A binder to the helical face of this Lactobacillus bacteriocin immunity protein had to cover exposed aromatic and aliphatic side chains while accommodating the charged and amide groups beside them. Burying a nonpolar surface is generally favourable, whereas taking water away from a polar group is costly unless a new partner is supplied. Structures, and the effect of each change on binding, were computed rather than measured.

The target sequence was: METSSSEKLRQDIFNYLLRNENRDFEKDYQAIINTILIAVNAEDLYSMTNREVHYARLVFNKIMETRALVDGGKDE

The starting nanobody (VHH) was: QVQLVESGGGLVQAGDSLRLSCAASGRYDSIFAMGWFRQAPGKERERVASIIVENDNTDYADSVKGRFTISRDNAKRTLYLQMNTLKPEDTAVYYCAAVDRDGNFYWGQGTQVTVSS

This is the structural model for those sequences.
Amino acid sequence: METSSSEKLRQDIFNYLLRNENRDFEKDYQAIINTILIAVNAEDLYSMTNREVHYARLVFNKIMETRALVDGGKDE
Amino acid sequence: QVQLVESGGGLVQAGDSLRLSCAASGRYDSIFAMGWFRQAPGKERERVASIIVENDNTDYADSVKGRFTISRDNAKRTLYLQMNTLKPEDTAVYYCAAVDRDGNFYWGQGTQVTVSS
Repeated sequence: METSSSEKLRQDIFNYLLRNENRDFEKDYQAIINTILIAVNAEDLYSMTNREVHYARLVFNKIMETRALVDGGKDE
Repeated sequence: QVQLVESGGGLVQAGDSLRLSCAASGRYDSIFAMGWFRQAPGKERERVASIIVENDNTDYADSVKGRFTISRDNAKRTLYLQMNTLKPEDTAVYYCAAVDRDGNFYWGQGTQVTVSS
């Protein structure tokens, strides 16, 4: 059964890409999901415990932070 | 697996309204979000509007805010896009999309909308 924190994380990733994506939304969404799953050694988002979701969110935050740094550096 | 079929496209004049429908079948209960995307010739596919199934939270591209409205009828498993005050710039193939909890995307075949000036 999917936890409410897992559902919230899935929605946050989706909404992030809606606001920040100007390329292939589908490919980017799937890539971010897969990167998070690999990083936390999980099979899927919806089967994670609340503790596992906590670490998955830290990974997602780093992805967002890194993309913002890359975007800020594009003019270099 | 979810199948999506769009309808309601056509040729209209600038200023007209059009309503697109998207009928969903298959494993609808696994879908967490749906949306409308569009692609004009020679351009990248762009998001038009989206809706989160659980709470019906909507989001719109800036270019359509105030003119387009996404809605859905859960009983009929149908997604709608009401397009008002159409402009030639809205000319595109419009695609219905759904995303399941596994992250898989499902796309319809597309329906052409042509707005003549």

Residues were numbered sequentially along each chain, without an antibody numbering scheme. The nanobody met the target through its CDR loops and part of its framework. Each round made replacements in the parent, the best nanobody up to that point.

The first round combined Ala33→Val in CDR1 with Asp59→Thr in CDR2. The alanine had rested against target Phe14, and the aspartate had formed a salt bridge with target Arg19. Computed binding went down, and the pair was discarded. No reliable complex emerged, so crowding by the branched valine and loss of the ion pair both remained possible causes.

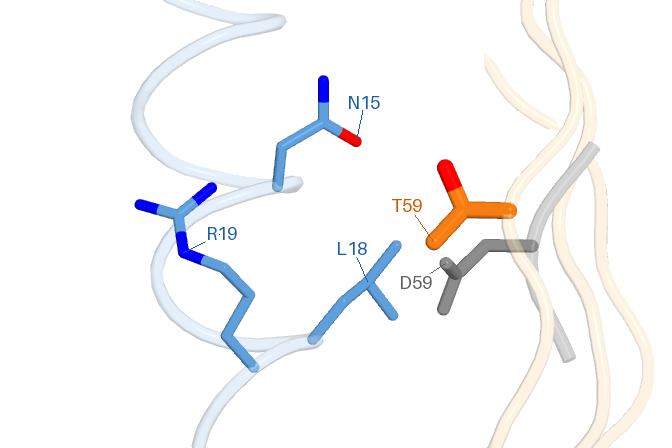
Asp59→Thr is shown near target Asn15, Leu18 and Arg19, with the old side chain gray, the new one orange and target residues blue. Each close-up shows one of several predicted models, with close polar atoms joined by dashes; the text follows the consensus of the predictions, so the two can differ.

Round two introduced Arg101→Ser and Gly103→Phe in CDR3. The arginine had paired with target Glu2, lain against target Arg10 and made a backbone hydrogen bond to it; the glycine had a backbone hydrogen bond with target Gln30. These replacements were predicted to weaken binding and were not kept. The variant could not be placed with confidence, but serine was presumably unable to replace the long arginine, and phenylalanine may have lacked room.

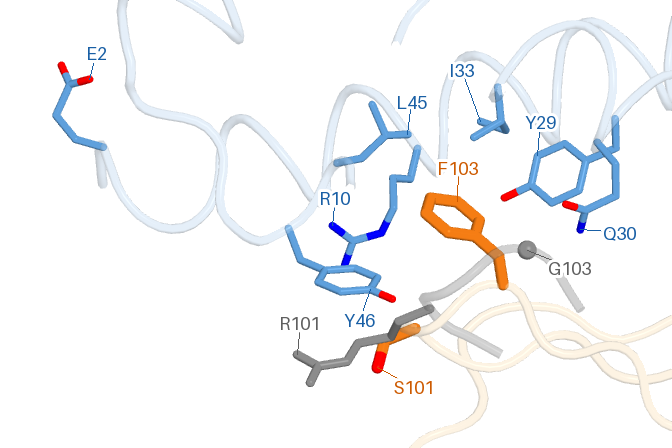
Gly103→Phe and Arg101→Ser are shown with target Glu2, Arg10, Tyr29, Gln30 and Ile33.

Round three altered the same positions with Arg101→Tyr and Gly103→Asp, again involving the contacts with target Glu2, Arg10 and Gln30. Computed binding rose sharply, and this variant became the parent. Tyr101 lay against target Glu7 and retained the backbone bond to Arg10. Asp103 formed a salt bridge with target Arg10, hydrogen-bonded to Tyr29, touched Tyr29 and Ile33, and preserved the backbone bond to Gln30.

Elsewhere, binder Arg47 reached target Asn20, while binder Glu54 gained a hydrogen bond to target Thr3 and no longer sat close to the like charge of Glu7. Removing a positive charge and adding a negative one plausibly suited the surroundings of target Arg10, although neither replacement was tested alone.

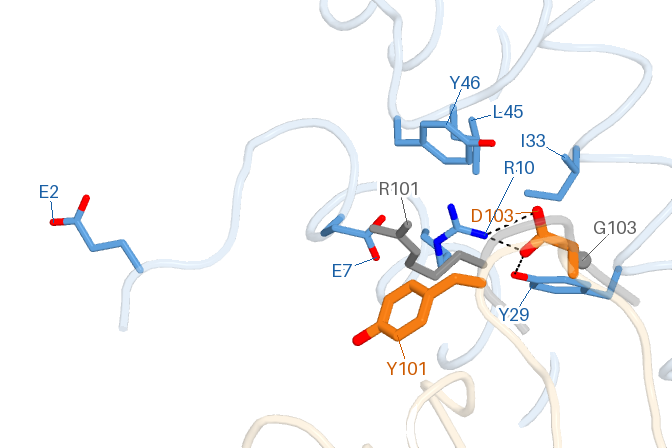
Arg101→Tyr and Gly103→Asp are shown with target Glu2, Glu7, Arg10, Tyr29 and Ile33.

In round four, Tyr101→Arg accompanied Phe105→Tyr, also in CDR3. Tyr101 had contacted target Glu7 and Arg10, and Phe105 had nestled among target Phe25, Glu26 and Tyr29. The pair was expected to hurt binding severely, so the parent stood. No dependable geometry was obtained. The restored arginine may have repelled target Arg10, or the added hydroxyl at 105 may have been buried without a partner.

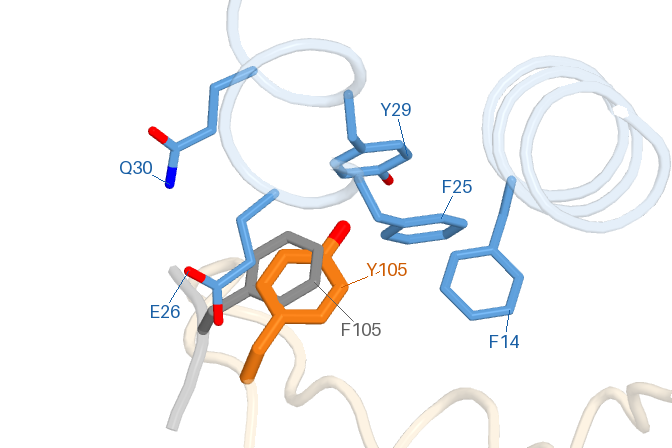
Phe105→Tyr is shown among target Phe14, Phe25, Glu26 and Tyr29.

Round five made Glu54→Ser and Asn57→Lys in CDR2. The glutamate had hydrogen-bonded to target Thr3 and Gln11, whereas the asparagine had no lasting contact. Computed binding fell, and neither was retained. Ser54 bonded to target Glu7 and Gln11, and Lys57 found no steady partner. Binder Tyr101 gained contacts with target Glu2, Glu7 and Arg10, while binder Arg47 stopped leaning on target Asn20. These mixed changes did not clearly explain the decline.

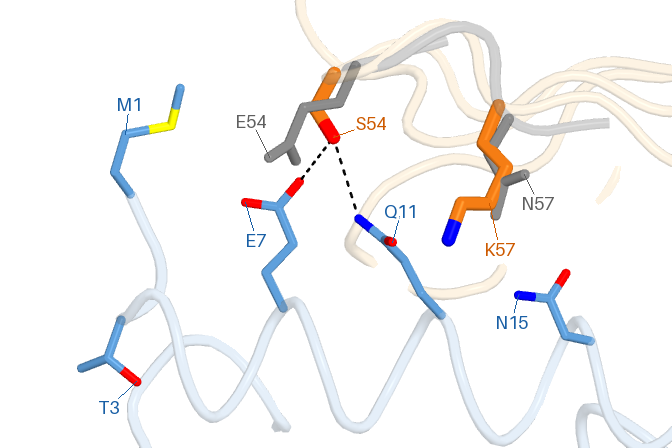
Glu54→Ser and Asn57→Lys are shown with target Thr3, Glu7, Gln11 and Asn15.

Asp102→Asn and Phe105→Leu followed in round six. The aspartate had only grazed target Tyr46 in the parent, while the phenylalanine had sat against target Phe25, Glu26 and Tyr29. Binding was predicted to weaken greatly, and the variant was dropped. Its position on the target was uncertain. Leucine may have been a poor substitute for a flat ring between aromatic neighbours, though the lost charge at 102 could also have mattered.

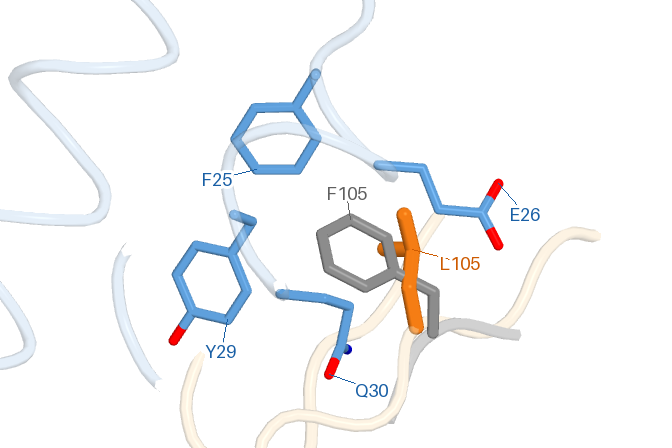
Phe105→Leu is shown beside target Phe25, Glu26, Tyr29 and Gln30.

Round seven paired Tyr101→Gly with Phe105→Met, replacing the rings that had met target Glu7 and the target's Phe25, Glu26 and Tyr29 patch, respectively. Computed binding dropped steeply, leaving the parent in place. There was no trustworthy complex to inspect. Glycine probably loosened the loop, and flexible methionine may not have reproduced the fit of an aromatic ring.

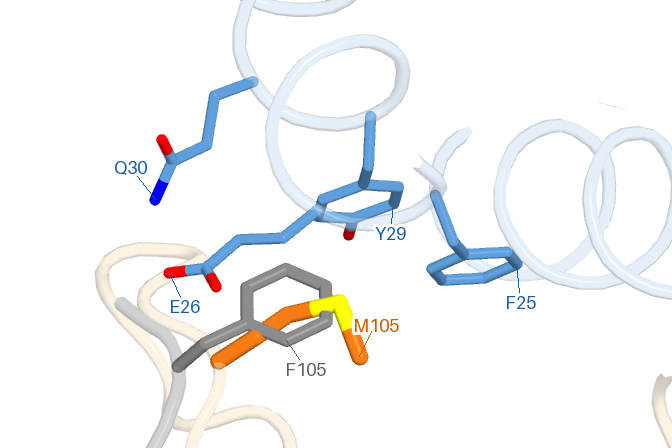
Phe105→Met is shown beside target Phe25, Glu26, Tyr29 and Gln30.

Round eight brought Ile52→Gln in CDR2 and Asp100→Leu in CDR3. The isoleucine had lain against target Gln11 and Phe14, and the aspartate had made only glancing contact with target Arg10. The pair was expected to help binding and was carried forward. Gln52 stayed against Phe14 and added a hydrogen bond to target Asn15, while Leu100 had no persistent contact.

Binder Phe32 exchanged target Tyr29 for Gln11, and binder Tyr101 settled against target Arg10. Binder Arg47 met target Phe25 but lost its bonds to the backbone of Leu18 and Asn20. Glutamine seemed suited to the edge of a nonpolar patch, offering both methylene groups and an amide, although an indirect contribution from Leu100 could not be excluded.

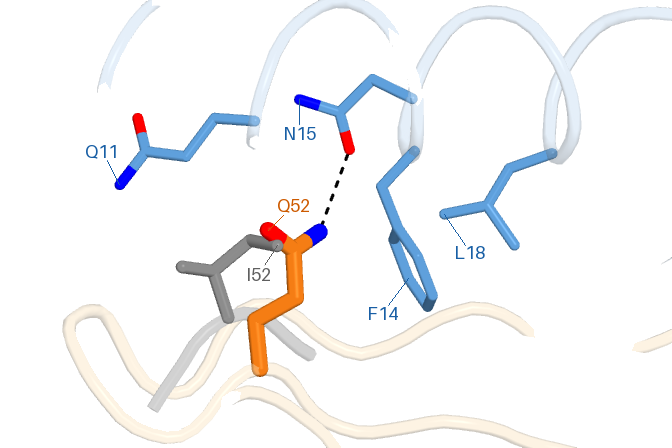
Ile52→Gln is shown with target Gln11, Phe14, Asn15 and Leu18.

In round nine, Phe32→Met in CDR1 was combined with Phe105→Tyr. Phe32 had covered target Arg10, Gln11 and Phe14, and Phe105 had remained against target Phe25, Glu26 and Tyr29. A large loss of binding was predicted, and the parent was kept. No convincing arrangement was found. Tyr105 had now appeared in two poorly performing variants, suggesting that its hydroxyl was unwelcome, but each had also lost a ring elsewhere.

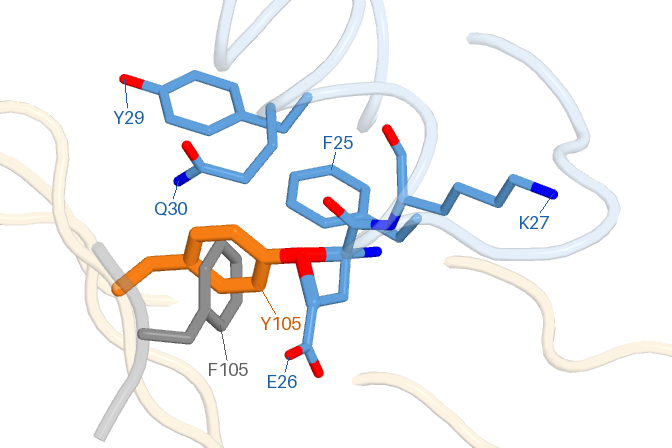
Phe105→Tyr is shown with target Phe25, Glu26, Lys27 and Tyr29.

Round ten tested Ser50→Tyr and Asp59→Asn in CDR2. The serine had lightly brushed target Phe14 and Leu18, and the aspartate by now rested on Leu18. Computed binding went down markedly, and both were rejected. Yet Tyr50 contacted target Phe14, Leu18 and Phe25, and Asn59 stayed on Leu18. Binder Arg47 also regained its bond to the Leu18 backbone, and binder Val99 reached Phe14. The contacts did not account for the loss; strain from the bulky ring or removal of the charge might have.

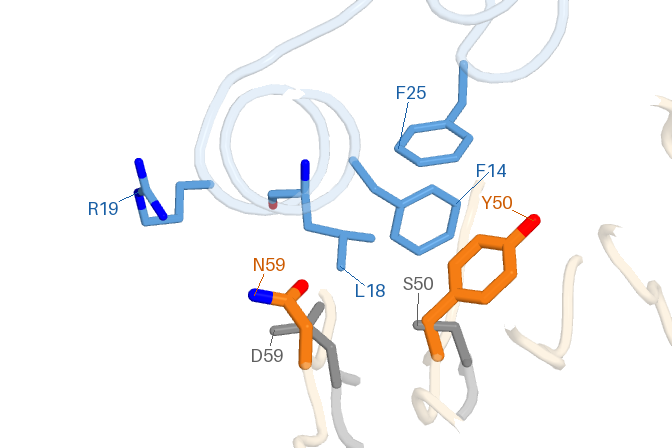
Ser50→Tyr and Asp59→Asn are shown with target Phe14, Leu18, Arg19 and Phe25.

Round eleven made Phe32→Ile and Gln52→Thr. Both original residues had touched target Phe14, with the phenylalanine also meeting Arg10 and Gln11 and the glutamine bonding to Asn15. The replacements were expected to hurt binding badly and were set aside. The binding geometry was unresolved, but the shorter, β-branched side chains may have been unable to span the same stretch of helix.

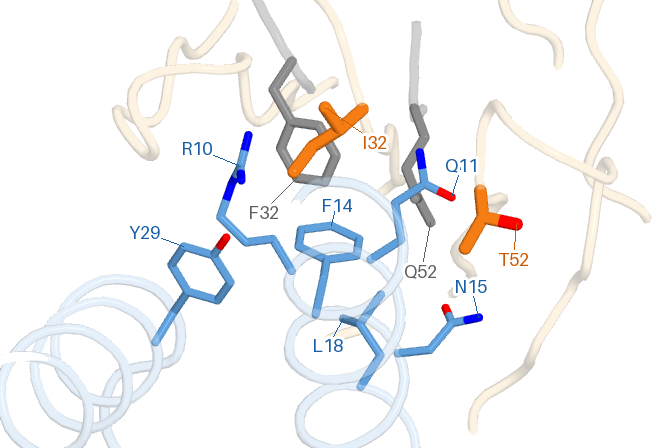
Phe32→Ile and Gln52→Thr are shown with target Arg10, Gln11, Phe14 and Asn15.

Round twelve joined Glu54→Gly to Val99→Leu in CDR3. The glutamate had hydrogen-bonded to target Thr3 and Gln11, and the valine had scarcely reached target Tyr29. This combination was predicted to strengthen binding and became the parent. Leu99 lay against both target Phe14 and Tyr29, Gly54 made no stable contact, and binder Tyr101 gained a hydrogen bond to target Glu7. The longer leucine probably filled space between the target rings, though removing an acid near Glu7 may also have contributed.

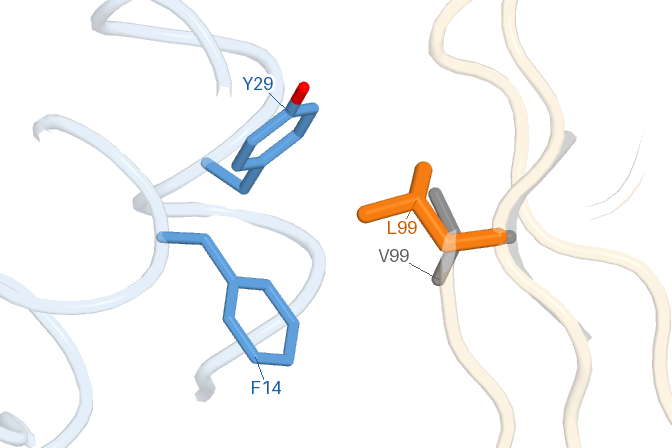
Val99→Leu is shown with target Phe14 and Tyr29.

In round thirteen, the replacements were Asp59→Gly and Tyr101→Asp. Asp59 had touched target Leu18, while Tyr101 had contacted target Glu7, Arg10 and Tyr46 and hydrogen-bonded to Glu7. Computed binding fell far below that of the parent, which was retained. Asp101 kept only the backbone bond to Arg10, and Gly59 hardly met Leu18. Binder Phe105 gained target Gln30, but framework Trp107 lost its hydrogen bond to target Glu26. Exchanging a broad ring for a carboxylate near Glu7 was a likely cost.

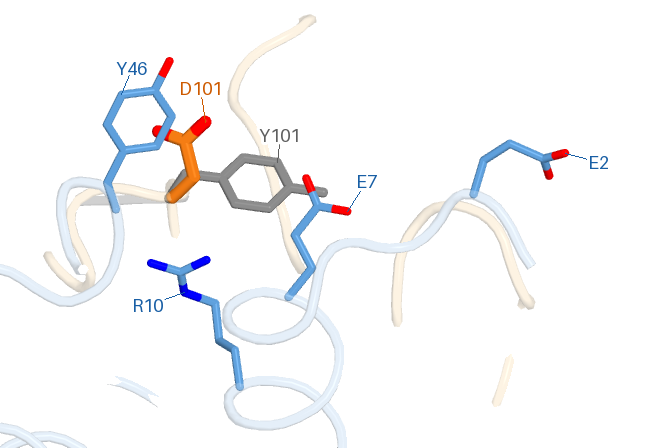
Tyr101→Asp is shown with target Glu2, Glu7, Arg10 and Tyr46.

Round fourteen combined Gln52→His with Asp59→Asn. The glutamine had engaged target Phe14 and Asn15, and the aspartate target Leu18. Weaker binding was predicted, so the parent was unchanged. His52 rested on target Gln11 instead, Asn59 remained on Leu18, and binder Trp107 again lost its bond to target Glu26. The rigid imidazole apparently could not reproduce glutamine's contacts, although the charge at 59 was lost as well.

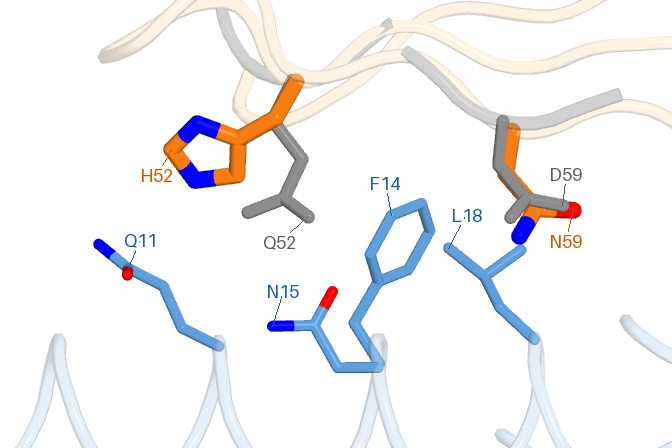
Gln52→His and Asp59→Asn are shown with target Gln11, Phe14, Asn15 and Leu18.

Leu99→Val and Tyr101→Ala made up round fifteen. The leucine had bridged target Phe14 and Tyr29, and the tyrosine had covered target Glu7, Arg10 and Tyr46. Computed binding declined, and the pair was not adopted. Val99 reached only Tyr29, and Ala101 held only the backbone bond to Arg10. Binder Ser50 gained contact with Phe14, but this seemingly did not compensate for the surface left uncovered.

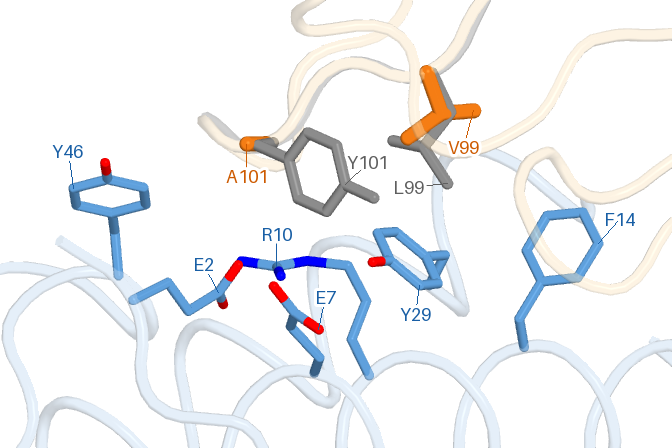
Tyr101→Ala and Leu99→Val are shown with target Glu7, Arg10, Phe14, Tyr29 and Tyr46.

Round sixteen introduced Gln52→Ile with Tyr101→Asp. The glutamine had met target Phe14 and Asn15, and the tyrosine target Glu7, Arg10 and Tyr46. These changes were expected to hurt binding greatly and were discarded. Ile52 touched Phe14, as binder Ser50 now did, but could not bond to Asn15. Asp101 again retained only its backbone bond. Both Asp101 variants fared worse than the alanine variant, consistent with repulsion from target Glu7, although their accompanying replacements differed.

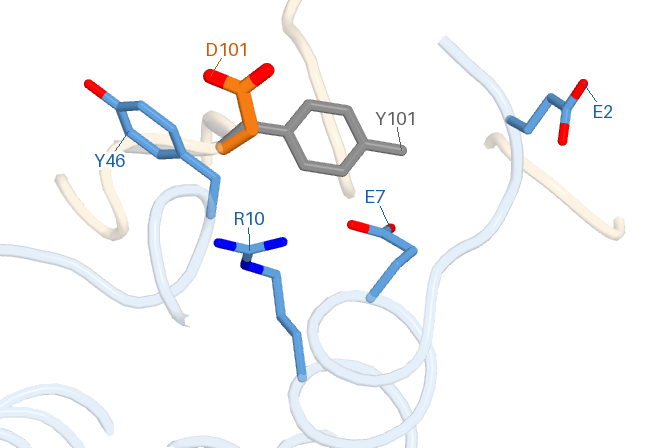
Tyr101→Asp is shown beside target Glu2, Glu7, Arg10 and Tyr46.

Round seventeen made Gln52→Leu and Tyr101→Phe, at residues that had hydrogen-bonded to target Asn15 and Glu7, respectively. Binding was predicted to weaken substantially, and the parent stood. Leu52 touched target Phe14, while Phe101 kept the backbone bond and lay against target Glu7 and Arg10 but not Tyr46. Binder Ser50 and Phe105 gained target Phe14 and Gln30, respectively. The hydrogen bonds to Asn15 and Glu7 were gone, suggesting that nonpolar bulk was insufficient at one or both positions.

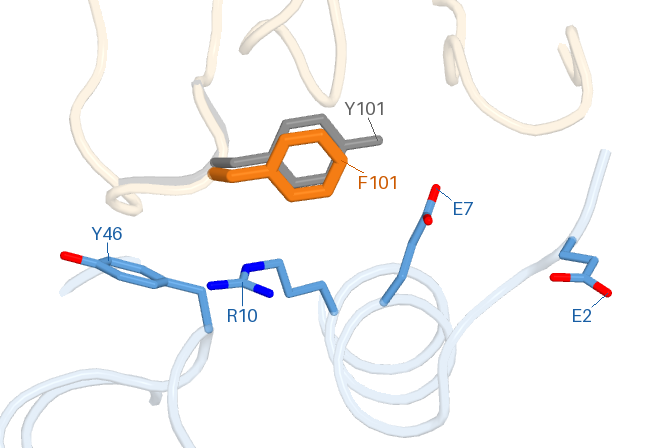
Tyr101→Phe is shown with target Glu2, Glu7, Arg10 and Tyr46.

The best design was therefore that of round twelve, carrying Ile52→Gln, Glu54→Gly, Val99→Leu, Asp100→Leu, Arg101→Tyr and Gly103→Asp. Its interface was modelled with confidence, and its predicted binding far exceeded that of the starting nanobody.

Its sequence was: QVQLVESGGGLVQAGDSLRLSCAASGRYDSIFAMGWFRQAPGKERERVASIQVGNDNTDYADSVKGRFTISRDNAKRTLYLQMNTLKPEDTAVYYCAALLYDDNFYWGQGTQVTVSS

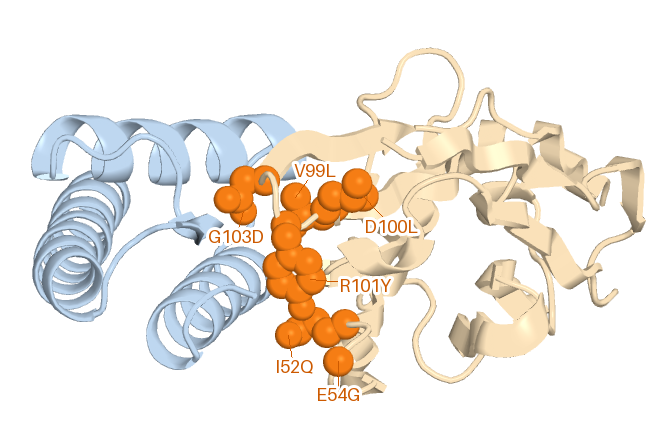
The final complex is shown with the target pale blue, the binder pale orange and the side chains that differ from the start as orange spheres.

Overall, the predictions favoured a binder that covered the target's aromatic residues and supplied polar partners around them. Binder Phe32, Ala33 and Leu99 gathered on target Phe14, while Leu99 and Phe105 met target Tyr29 and Phe105 extended to Phe25 and Glu26. At the polar margin, the preferred side chains were glutamine at 52 for target Asn15, tyrosine at 101 for target Glu7, Arg10 and Tyr46, and aspartate at 103 for target Arg10 and Tyr29. Framework Arg45 and Trp107 supplied a salt bridge and a hydrogen bond to target Glu26, and binder Arg47 and Asp59 covered target Leu18. Positions 54 and 100 needed no steady contact.

The predictions disfavoured variants that replaced Phe32, Phe105 or Asp59, enlarged Ala33 or Ser50, put a small or charged residue at 101, or removed the polar groups at 52 and 101. Because every replacement was made alongside another, these preferences were firmer for the combinations than for any single residue.